Target, an EfeO-type cupredoxin-like domain-containing protein from Chromobacteriaceae: MRTLLASALMVFAVSSYAADADSFTLNLTDKGFEPASLEVPAGKPFKVMVNNQTKKTAEFESKQLHKEKVVAAGKSVSVSFAALKAGTYNFVDEYNEDKAKGTIVAK

Starting binder, a nanobody (VHH): EVQLVESGGGLVQPGRSLTLSCAASGFTIIDYIMGWYRQAPGKQRELVAAIRGGKTKYADSVKGRFTISRDNAKNSIYLQMNSLRPEDTALYYCAAQVPKTGRLYWGQGTQVTVSS

The two are predicted to dock like this:
Amino acid sequence: MRTLLASALMVFAVSSYAADADSFTLNLTDKGFEPASLEVPAGKPFKVMVNNQTKKTAEFESKQLHKEKVVAAGKSVSVSFAALKAGTYNFVDEYNEDKAKGTIVAK
Amino acid sequence: EVQLVESGGGLVQPGRSLTLSCAASGFTIIDYIMGWYRQAPGKQRELVAAIRGGKTKYADSVKGRFTISRDNAKNSIYLQMNSLRPEDTALYYCAAQVPKTGRLYWGQGTQVTVSS
């Protein structure tokens, strides 16, 4: 009698994930990023969910951190960051730099 | 300890309704931007609905069909999902955002499957 239940071992793979990095969010609105200043712990990797709440394509960009991600109108993307030294790091919406900009502050 | 516990997911036929619930503990939801995100297989997680201070926002794909609400006494948020479509099939996450810092806390997710 063959009773091999191939249990989905996804549970084991999930429990081995160290991907519980701190999460943060930026909401891009017609008035710019909210919040305009993210506070993150220095020395820890983290992720930022960028929610484009506008009707226009945007590009989250930080030249200092070598990050750029296009975010279609009404869509979200996740951006992963390595651990940062304490400091202030700039970002913009490349398509609207005058109005949509902000900082990541690692403390 | 911040905790978000979703419930109410399930398998439903197209055109039917579901209500998702999210009970929060370890913080008071009135001080946060509360929201629902979803992630379909092979897709990026996306914001579905958010509520702060009585103001709501919705993804265009769900506007008019989904309603986010808040019960401060129960420290809970809800997502009423009407006129469900197969495209709404996803793992739905409750999320809490600290307004000033952007810190985001996640629940474990509840599966919604819309299939005939």
């Amino acid at each position: 009698m063959r009773t091999l239940l191939a249990s989905a071992l996804m549970v084991f793979a999930v429990s081995s994930y160290a991907a519980d990095a701190d999460s943060f969010t930026l909401n891009l609105t017609d008035k710019g990023f909210e919040p305009a200043s993210l506070e993150v712990p220095a020395g820890k990797p983290f992720k930022v969910m960028v929610n484009n709440q506008t009707k226009k394509t945007a590009e989250f960009e930080s030249k200092q951190l070598h990050k750029e991600k296009v975010v279609a109108a009404g869509k979200s993307v996740s951006v992963s960051f390595a651990a940062l030294k304490a400091g202030t790091y700039n970002f913009v919406d490349e398509y609207n730099e005058d109005k949509a900009k902000g900082t990541i502050v690692a403390k | 300890e911040v905790q978000l516990v979703e419930s109410g997911g399930g398998l439903v036929q197209p055109g039917r309704s579901l209500t998702l619930s999210c009970a929060a503990s370890g913080f008071t939801i009135i001080d946060y931007i509360m929201g629902w995100y979803r992630q379909a297989p092979g897709k990026q997680r996306e914001l579905v609905a958010a509520i702060r201070g009585g103001k709501t926002k919705y993804a265009d794909s769900v506007k008019g069909r989904f309603t986010i609400s808040r019960d401060n006494a129960k420290n809970s948020i809800y997502l009423q999902m009407n006129s469900l479509r197969p495209e709404d099939t996803a793992l739905y996450y409750c999320a809490a955002q600290v307004p000033k810092t952007g810190r985001l806390y996640w629940g474990q997710g509840t599966q919604v499957t819309v299939s005939s």

The site comprised several target strands and adjoining loops. Binder residues Thr101, Gly102 and Leu104, in the CDR3 loop, formed backbone-to-backbone hydrogen bonds with target Glu39, Thr25 and Ser23, respectively. The binder's framework met target Ser23, Met49, Asn51, Lys75 and Ser76. Numbering is sequential along each chain and follows no antibody scheme.

All structures and effects on binding were computed rather than measured, with each verdict reflecting how a predicted interface was rated. Each round introduced substitutions into the incumbent, the best design up to that point.

## Round 1: G102A

G102A added a methyl group to CDR3 Gly102, whose backbone bonded to that of target Thr25. The variant's predicted affinity rose above that of the starting design, and it became the incumbent. Ala102 kept the bond and gained contact with target Pro35, which may have outweighed the loss of a hydrogen bond between binder Gln97 and target Asn27.

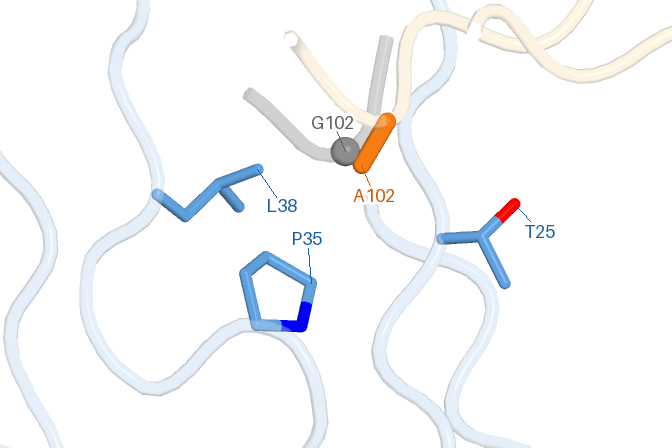
G102A beside target Thr25, Pro35 and Leu38, with the old side chain in gray, the new one in orange and target residues in blue. These views use one predicted model apiece and draw its polar contacts as dashes; a bond that most other predictions lack is treated as absent in the text.

## Round 2: K57Y and A102N

K57Y replaced a CDR2 lysine that grazed target Gln53, and A102N replaced the alanine touching target Thr25 and Pro35. The computed call for the pair was better, and both were carried forward. Tyr57 rested against target Gln53, while Asn102 kept the alanine's contacts and reached target Leu38. Added packing probably helped, but neither substitution could be credited separately.

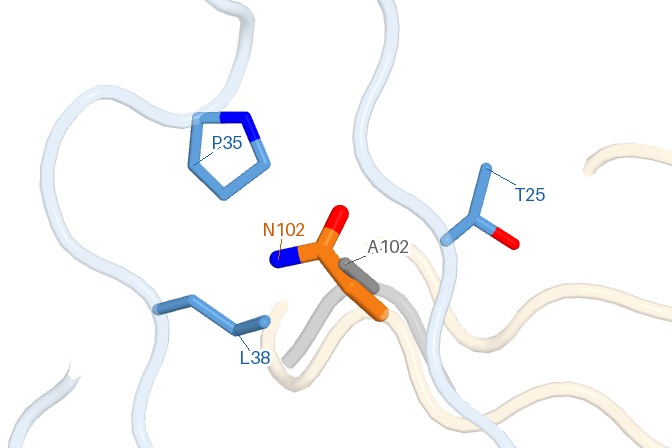
A102N with target Thr25, Pro35 and Leu38.

## Round 3: L104M

L104M altered the CDR3 leucine that lay against target Ser23 and Phe24 and bonded to the Ser23 backbone. It was of interest because it greatly impaired predicted binding, and it was discarded. No reliable binding mode emerged, suggesting that flexible, unbranched methionine could not reproduce the fit of leucine.

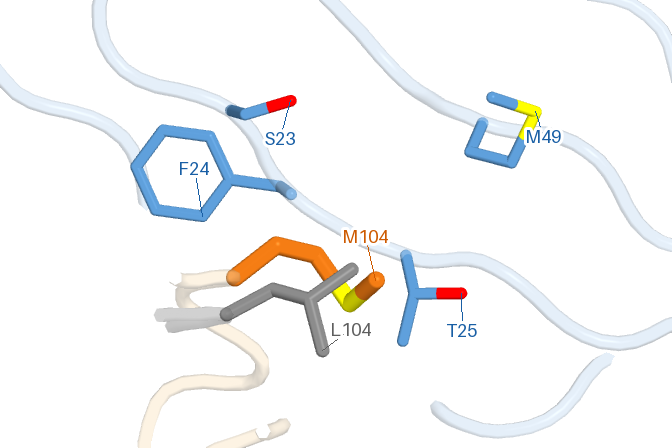
L104M with target Ser23, Phe24, Thr25 and Met49.

## Round 4: V98N

V98N placed an amide at a CDR3 position with no persistent target contact. The variant's predicted affinity stayed about level with that of the incumbent, which was retained. Asn98 likewise made no lasting contact, a plausible reason for the tolerance. New contacts from binder Tyr37 to target Asn51 and from binder Leu104 to target Met49 brought no evident benefit.

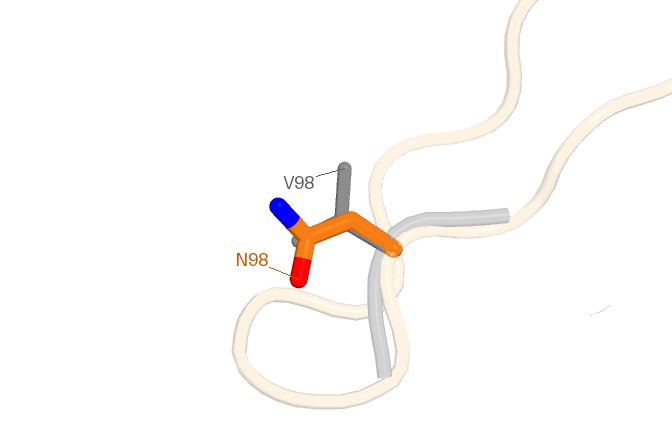
V98N, with no target residue near enough to be drawn.

## Round 5: N102V

N102V exchanged the asparagine touching target Thr25, Pro35 and Leu38 for a hydrophobic residue. The computed call was far worse, and Asn102 remained. The complex could not be modelled with confidence. Valine branches at its β-carbon, and bulk so near the main chain may have obstructed backbone pairing with target Thr25.

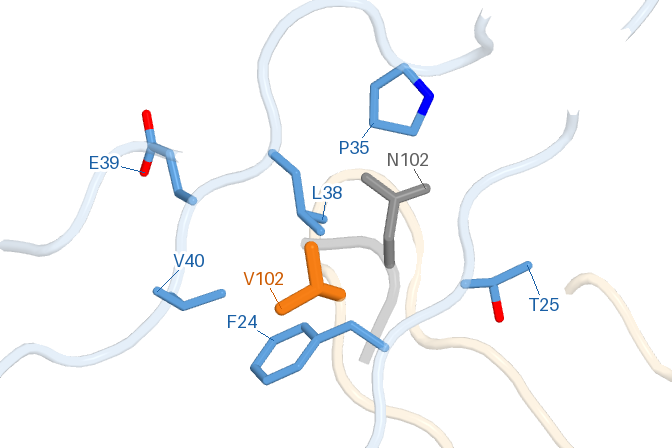
The N102V variant laid onto the earlier design's pose, with target Phe24, Thr25, Pro35, Leu38, Glu39 and Val40.

## Round 6: R103K

R103K replaced the CDR3 arginine that lay against target Asp22 and Phe24 and formed a salt bridge with Asp22. It merited attention because it impaired predicted binding, and it was not kept. Lys103 preserved all of these interactions, so the contacts did not explain the decline. Arginine's flat guanidinium group may suit this surface better than a compact amine.

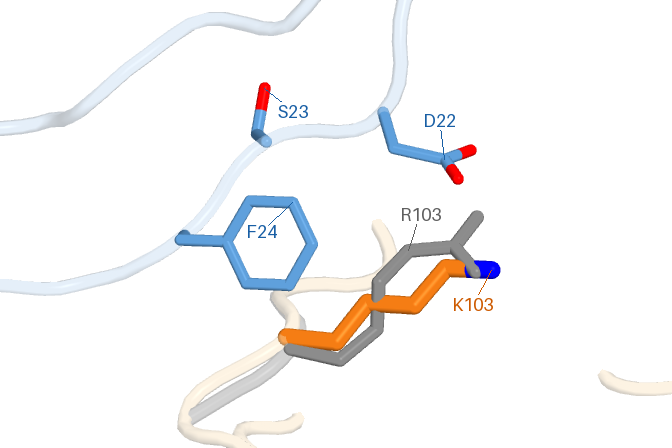
R103K with target Asp22, Ser23 and Phe24.

## Round 7: N102P

N102P introduced proline where asparagine bonded to the target Thr25 backbone and touched target Pro35 and Leu38. Predicted affinity sank far below that of the incumbent, which stood. The variant had no dependable placement on the target. Proline lacks an amide hydrogen and restricts the main chain, and either property could have disrupted the pairing.

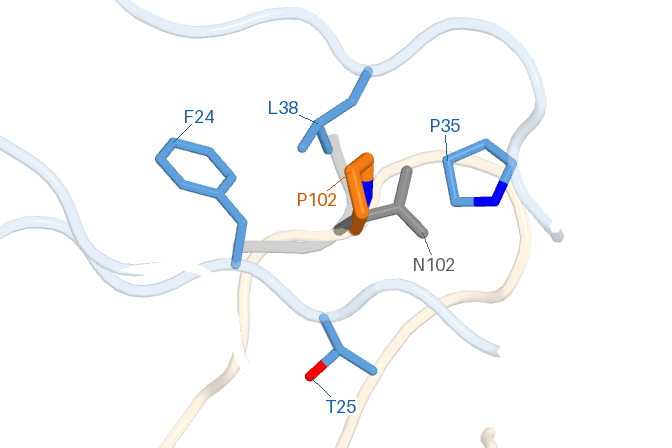
N102P with target Phe24, Thr25, Pro35 and Leu38.

## Round 8: R103F

R103F put an aromatic ring in place of the arginine engaging target Asp22 and Phe24. The predicted verdict was far worse, and Arg103 was retained. No convincing bound arrangement was found. Phenylalanine cannot form a salt bridge with target Asp22, which may be why it cost more than lysine had.

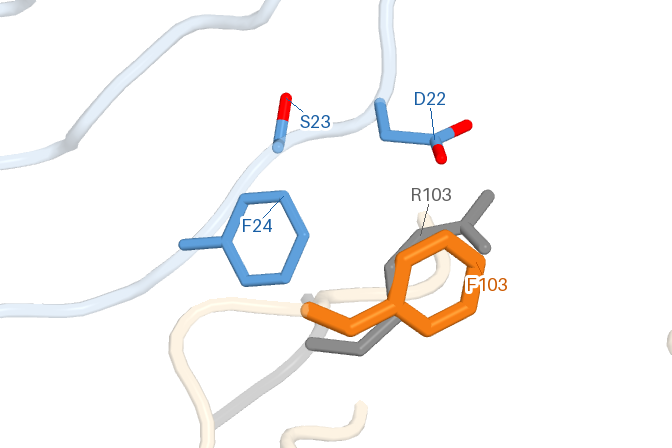
The R103F variant superimposed on the earlier design's pose, with target Asp22, Ser23 and Phe24.

## Round 9: Y57A

Y57A removed the CDR2 ring that rested on target Gln53. It was informative because it severely weakened modelled binding, and Tyr57 stayed. Ala57 had no stable target contact, and binder Leu47 lost its packing against target Asn51. The ring thus appeared both to reach the target and to help seat the nearby framework.

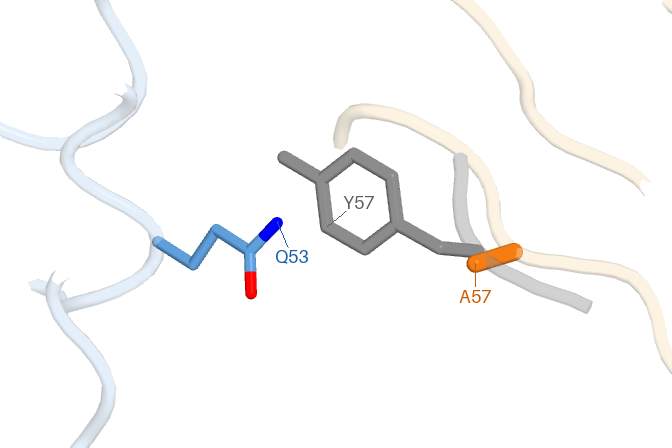
Y57A with target Gln53.

## Round 10: Q97S

Q97S shortened the CDR3 glutamine that leaned on target Thr25. The variant's predicted affinity exceeded that of the incumbent, which it replaced. Ser97 only brushed target Thr25, while binder Leu104 gained contact with target Met49. A smaller residue may have let the loop settle more comfortably, although the Met49 contact was an unlikely explanation by itself, having appeared without benefit in round 4.

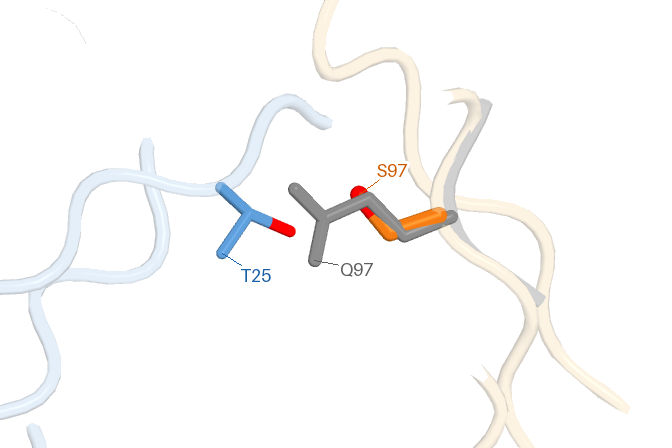
Q97S with target Thr25.

## Round 11: N102I

N102I placed isoleucine where asparagine met target Thr25, Pro35 and Leu38. The computed call was far worse, leaving the incumbent unchanged. As with valine, the binder could not be positioned reliably, supporting the inference that β-branching was poorly accommodated despite the hydrophobic target residues nearby.

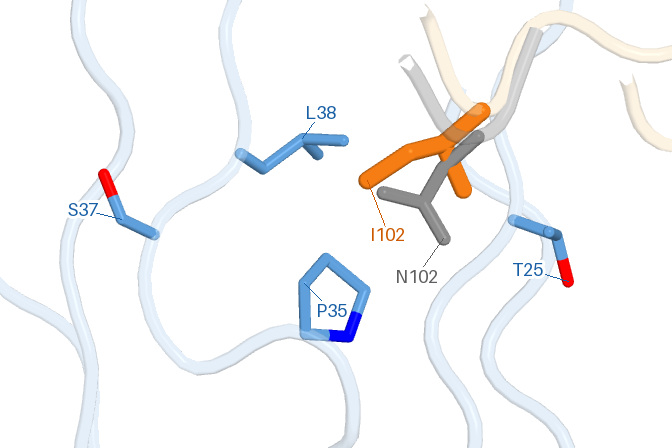
N102I with target Thr25, Pro35, Ser37 and Leu38.

## Round 12: N102G

N102G restored the original glycine, removing the side chain that touched target Pro35 and Leu38. It deserved notice because it improved predicted binding, and it was carried forward. Gly102 kept the backbone bond to target Thr25, and binder Thr101 recovered its starting backbone bond and packing with target Glu39. Binder Leu104 exchanged contact with target Met49 for target Thr25. Glycine's small size and flexibility probably let its neighbours align better, suggesting that the gain in round 2 owed more to Tyr57.

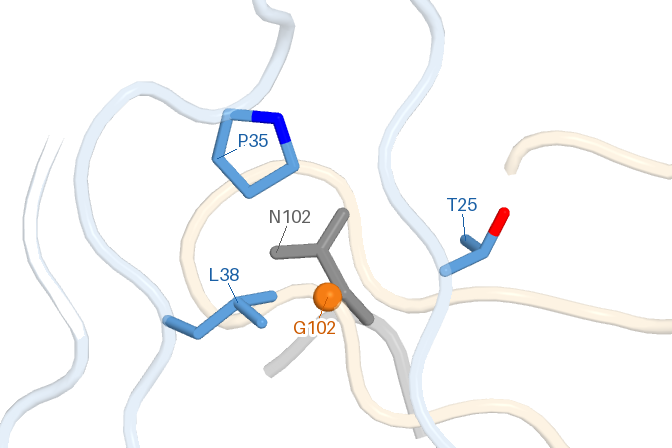
N102G with target Thr25, Pro35 and Leu38.

## Round 13: R103Q and L104E

R103Q neutralized the arginine engaging target Asp22, Phe24 and, by now, the Ser23 backbone, while L104E replaced the leucine lying along target Ser23 to Thr25. Predicted affinity fell far below the incumbent's, and neither was kept. No trustworthy complex was obtained. Losing the salt bridge and adding a carboxylate near target Asp22 could each have contributed.

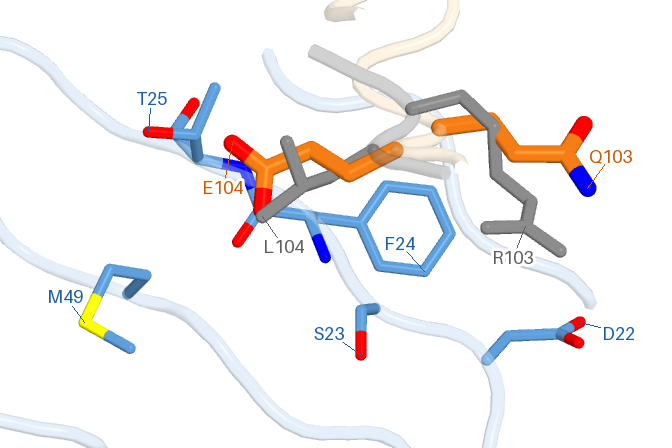
The R103Q and L104E variant laid onto the earlier design's pose, with target Asp22, Ser23, Phe24, Thr25 and Met49.

## Round 14: T101I and L104I

T101I replaced the threonine paired with target Glu39, and L104I shifted the branch point of the side chain covering target Ser23 to Thr25. The computed verdict was far worse, and both were dropped. Ile104 kept the leucine's contacts, but Ile101 lost the backbone bond and only skimmed target Phe24, Pro35, Leu38 and Glu39. Binder Tyr37 left target Met49, and binder Trp106 lost its hydrogen bond to target Ser23. These losses apparently outweighed gains such as binder Leu47 meeting target Gln53, though neither substitution was isolated.

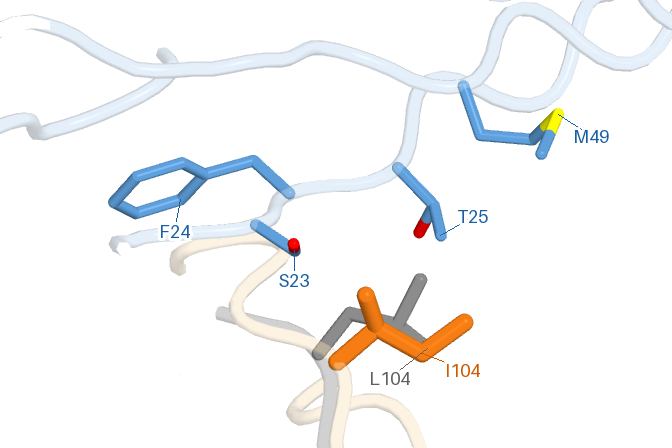
L104I with target Ser23, Phe24, Thr25 and Met49.

## Round 15: T101Q

T101Q lengthened the polar residue that contacted target Glu39 and bonded to its backbone. It was instructive because it reduced predicted binding, and Thr101 remained. Gln101 lost the bond and made only glancing contact with target Phe24, Pro35, Leu38 and Glu39. Binder Gln44 reached target Val77 and the Ser78 backbone, evidently without compensating. Threonine's compact shape may have mattered as well as its polarity.

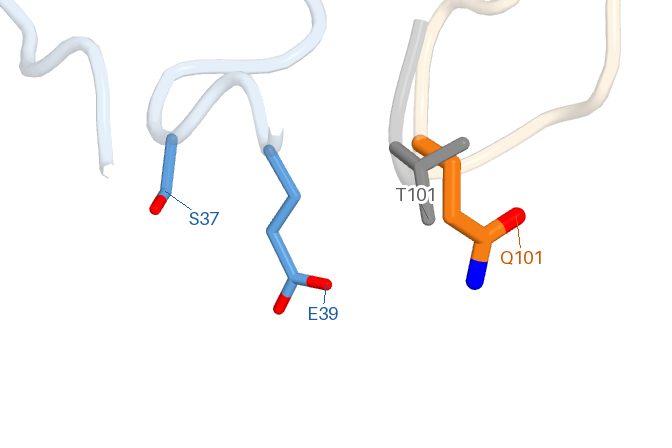
T101Q with target Ser37 and Glu39.

## Round 16: P99S and L104V

P99S replaced a CDR3 proline that grazed target Pro35, and L104V shortened the leucine along target Ser23 to Thr25. Expected affinity dropped below that of the incumbent, which was retained. Both positions kept their contacts, binder Ser97 gained a hydrogen bond to target Thr25, and binder Leu47 met target Gln53. However, binder Tyr37 and Trp106 lost the same interactions as in round 14. A β-branched residue at 104 may have shifted the framework in both cases, although P99S could also have contributed.

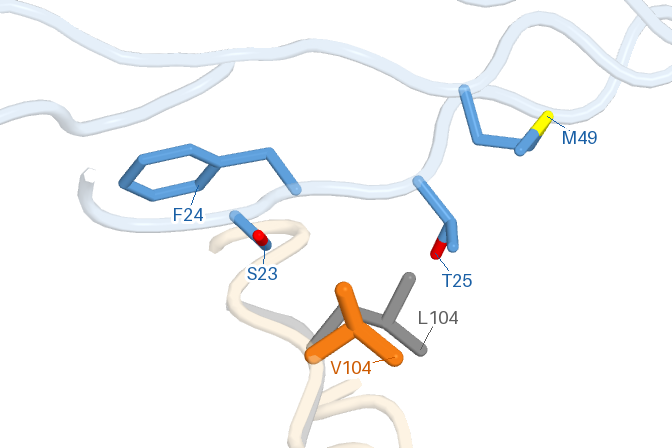
L104V with target Ser23, Phe24, Thr25 and Met49.

## Round 17: Y57S

Y57S exchanged the tyrosine lying against target Gln53 for a small hydroxyl-bearing residue. The predicted call was far worse, and Tyr57 was kept. Like alanine, serine made no sustained target contact, implying that a hydroxyl could not replace the reach and surface of the ring.

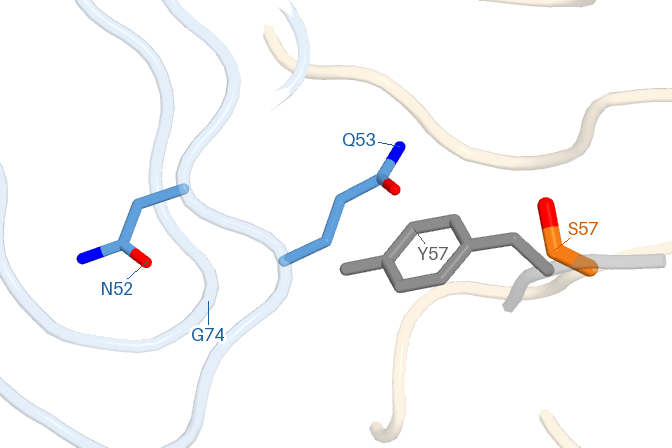
Y57S with target Asn52, Gln53 and Gly74.

## Round 18: G102K

G102K added a long, charged side chain to the glycine paired with target Thr25. It was notable because it sharply impaired modelled binding, and Gly102 stayed. The binder's placement became uncertain, possibly because lysine brought bulk and charge against nonpolar target Pro35 and Leu38.

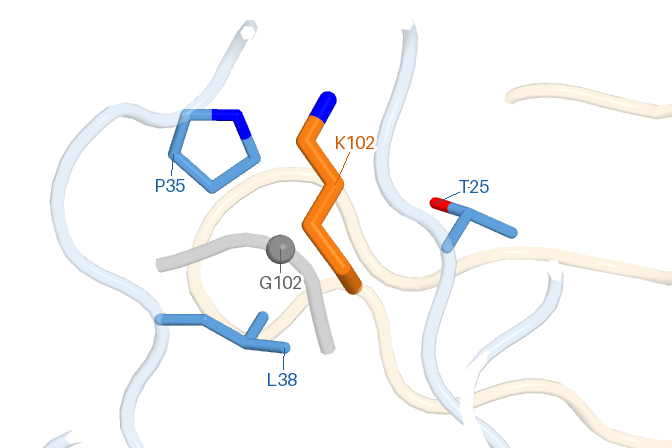
G102K with target Thr25, Pro35 and Leu38.

## Final design and target preferences

The best design overall came from round 12: EVQLVESGGGLVQPGRSLTLSCAASGFTIIDYIMGWYRQAPGKQRELVAAIRGGKTYYADSVKGRFTISRDNAKNSIYLQMNSLRPEDTALYYCAASVPKTGRLYWGQGTQVTVSS

It differed from the start only by K57Y and Q97S. Its predicted binding was far better, and its interface was modelled with confidence.

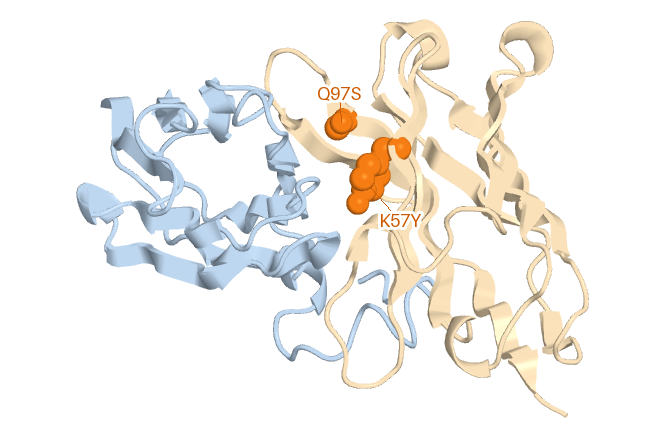
The whole final complex, with the target in pale blue, the binder in pale orange and side chains that differ from the start as orange spheres.

The predictions favored a CDR3 whose backbone could pair closely with target Ser23, Thr25 and Glu39. At binder position 101 they favored threonine, and at 102 glycine, although alanine had helped in the starting background and asparagine was tolerated. Arginine at 103 best complemented target Asp22 and Phe24, leucine at 104 best covered target Ser23 to Thr25, and small serine was preferred to glutamine at 97. Outside CDR3, they favored a large aromatic side chain, Tyr57, against target Gln53. Binder framework residues Tyr37, Arg45 and Trp106 on target Met49, binder Leu47 on target Asn51 and the salt bridge from binder Glu46 to target Lys75 also carried the modelled interface, but were never varied.

The predictions disfavored β-branched residues, proline or lysine at binder position 102, small residues at 57, glutamine at 101, and even conservative replacements such as R103K and L104M. Overall, they favored preserving the backbone pairing over adding side-chain contacts at its expense.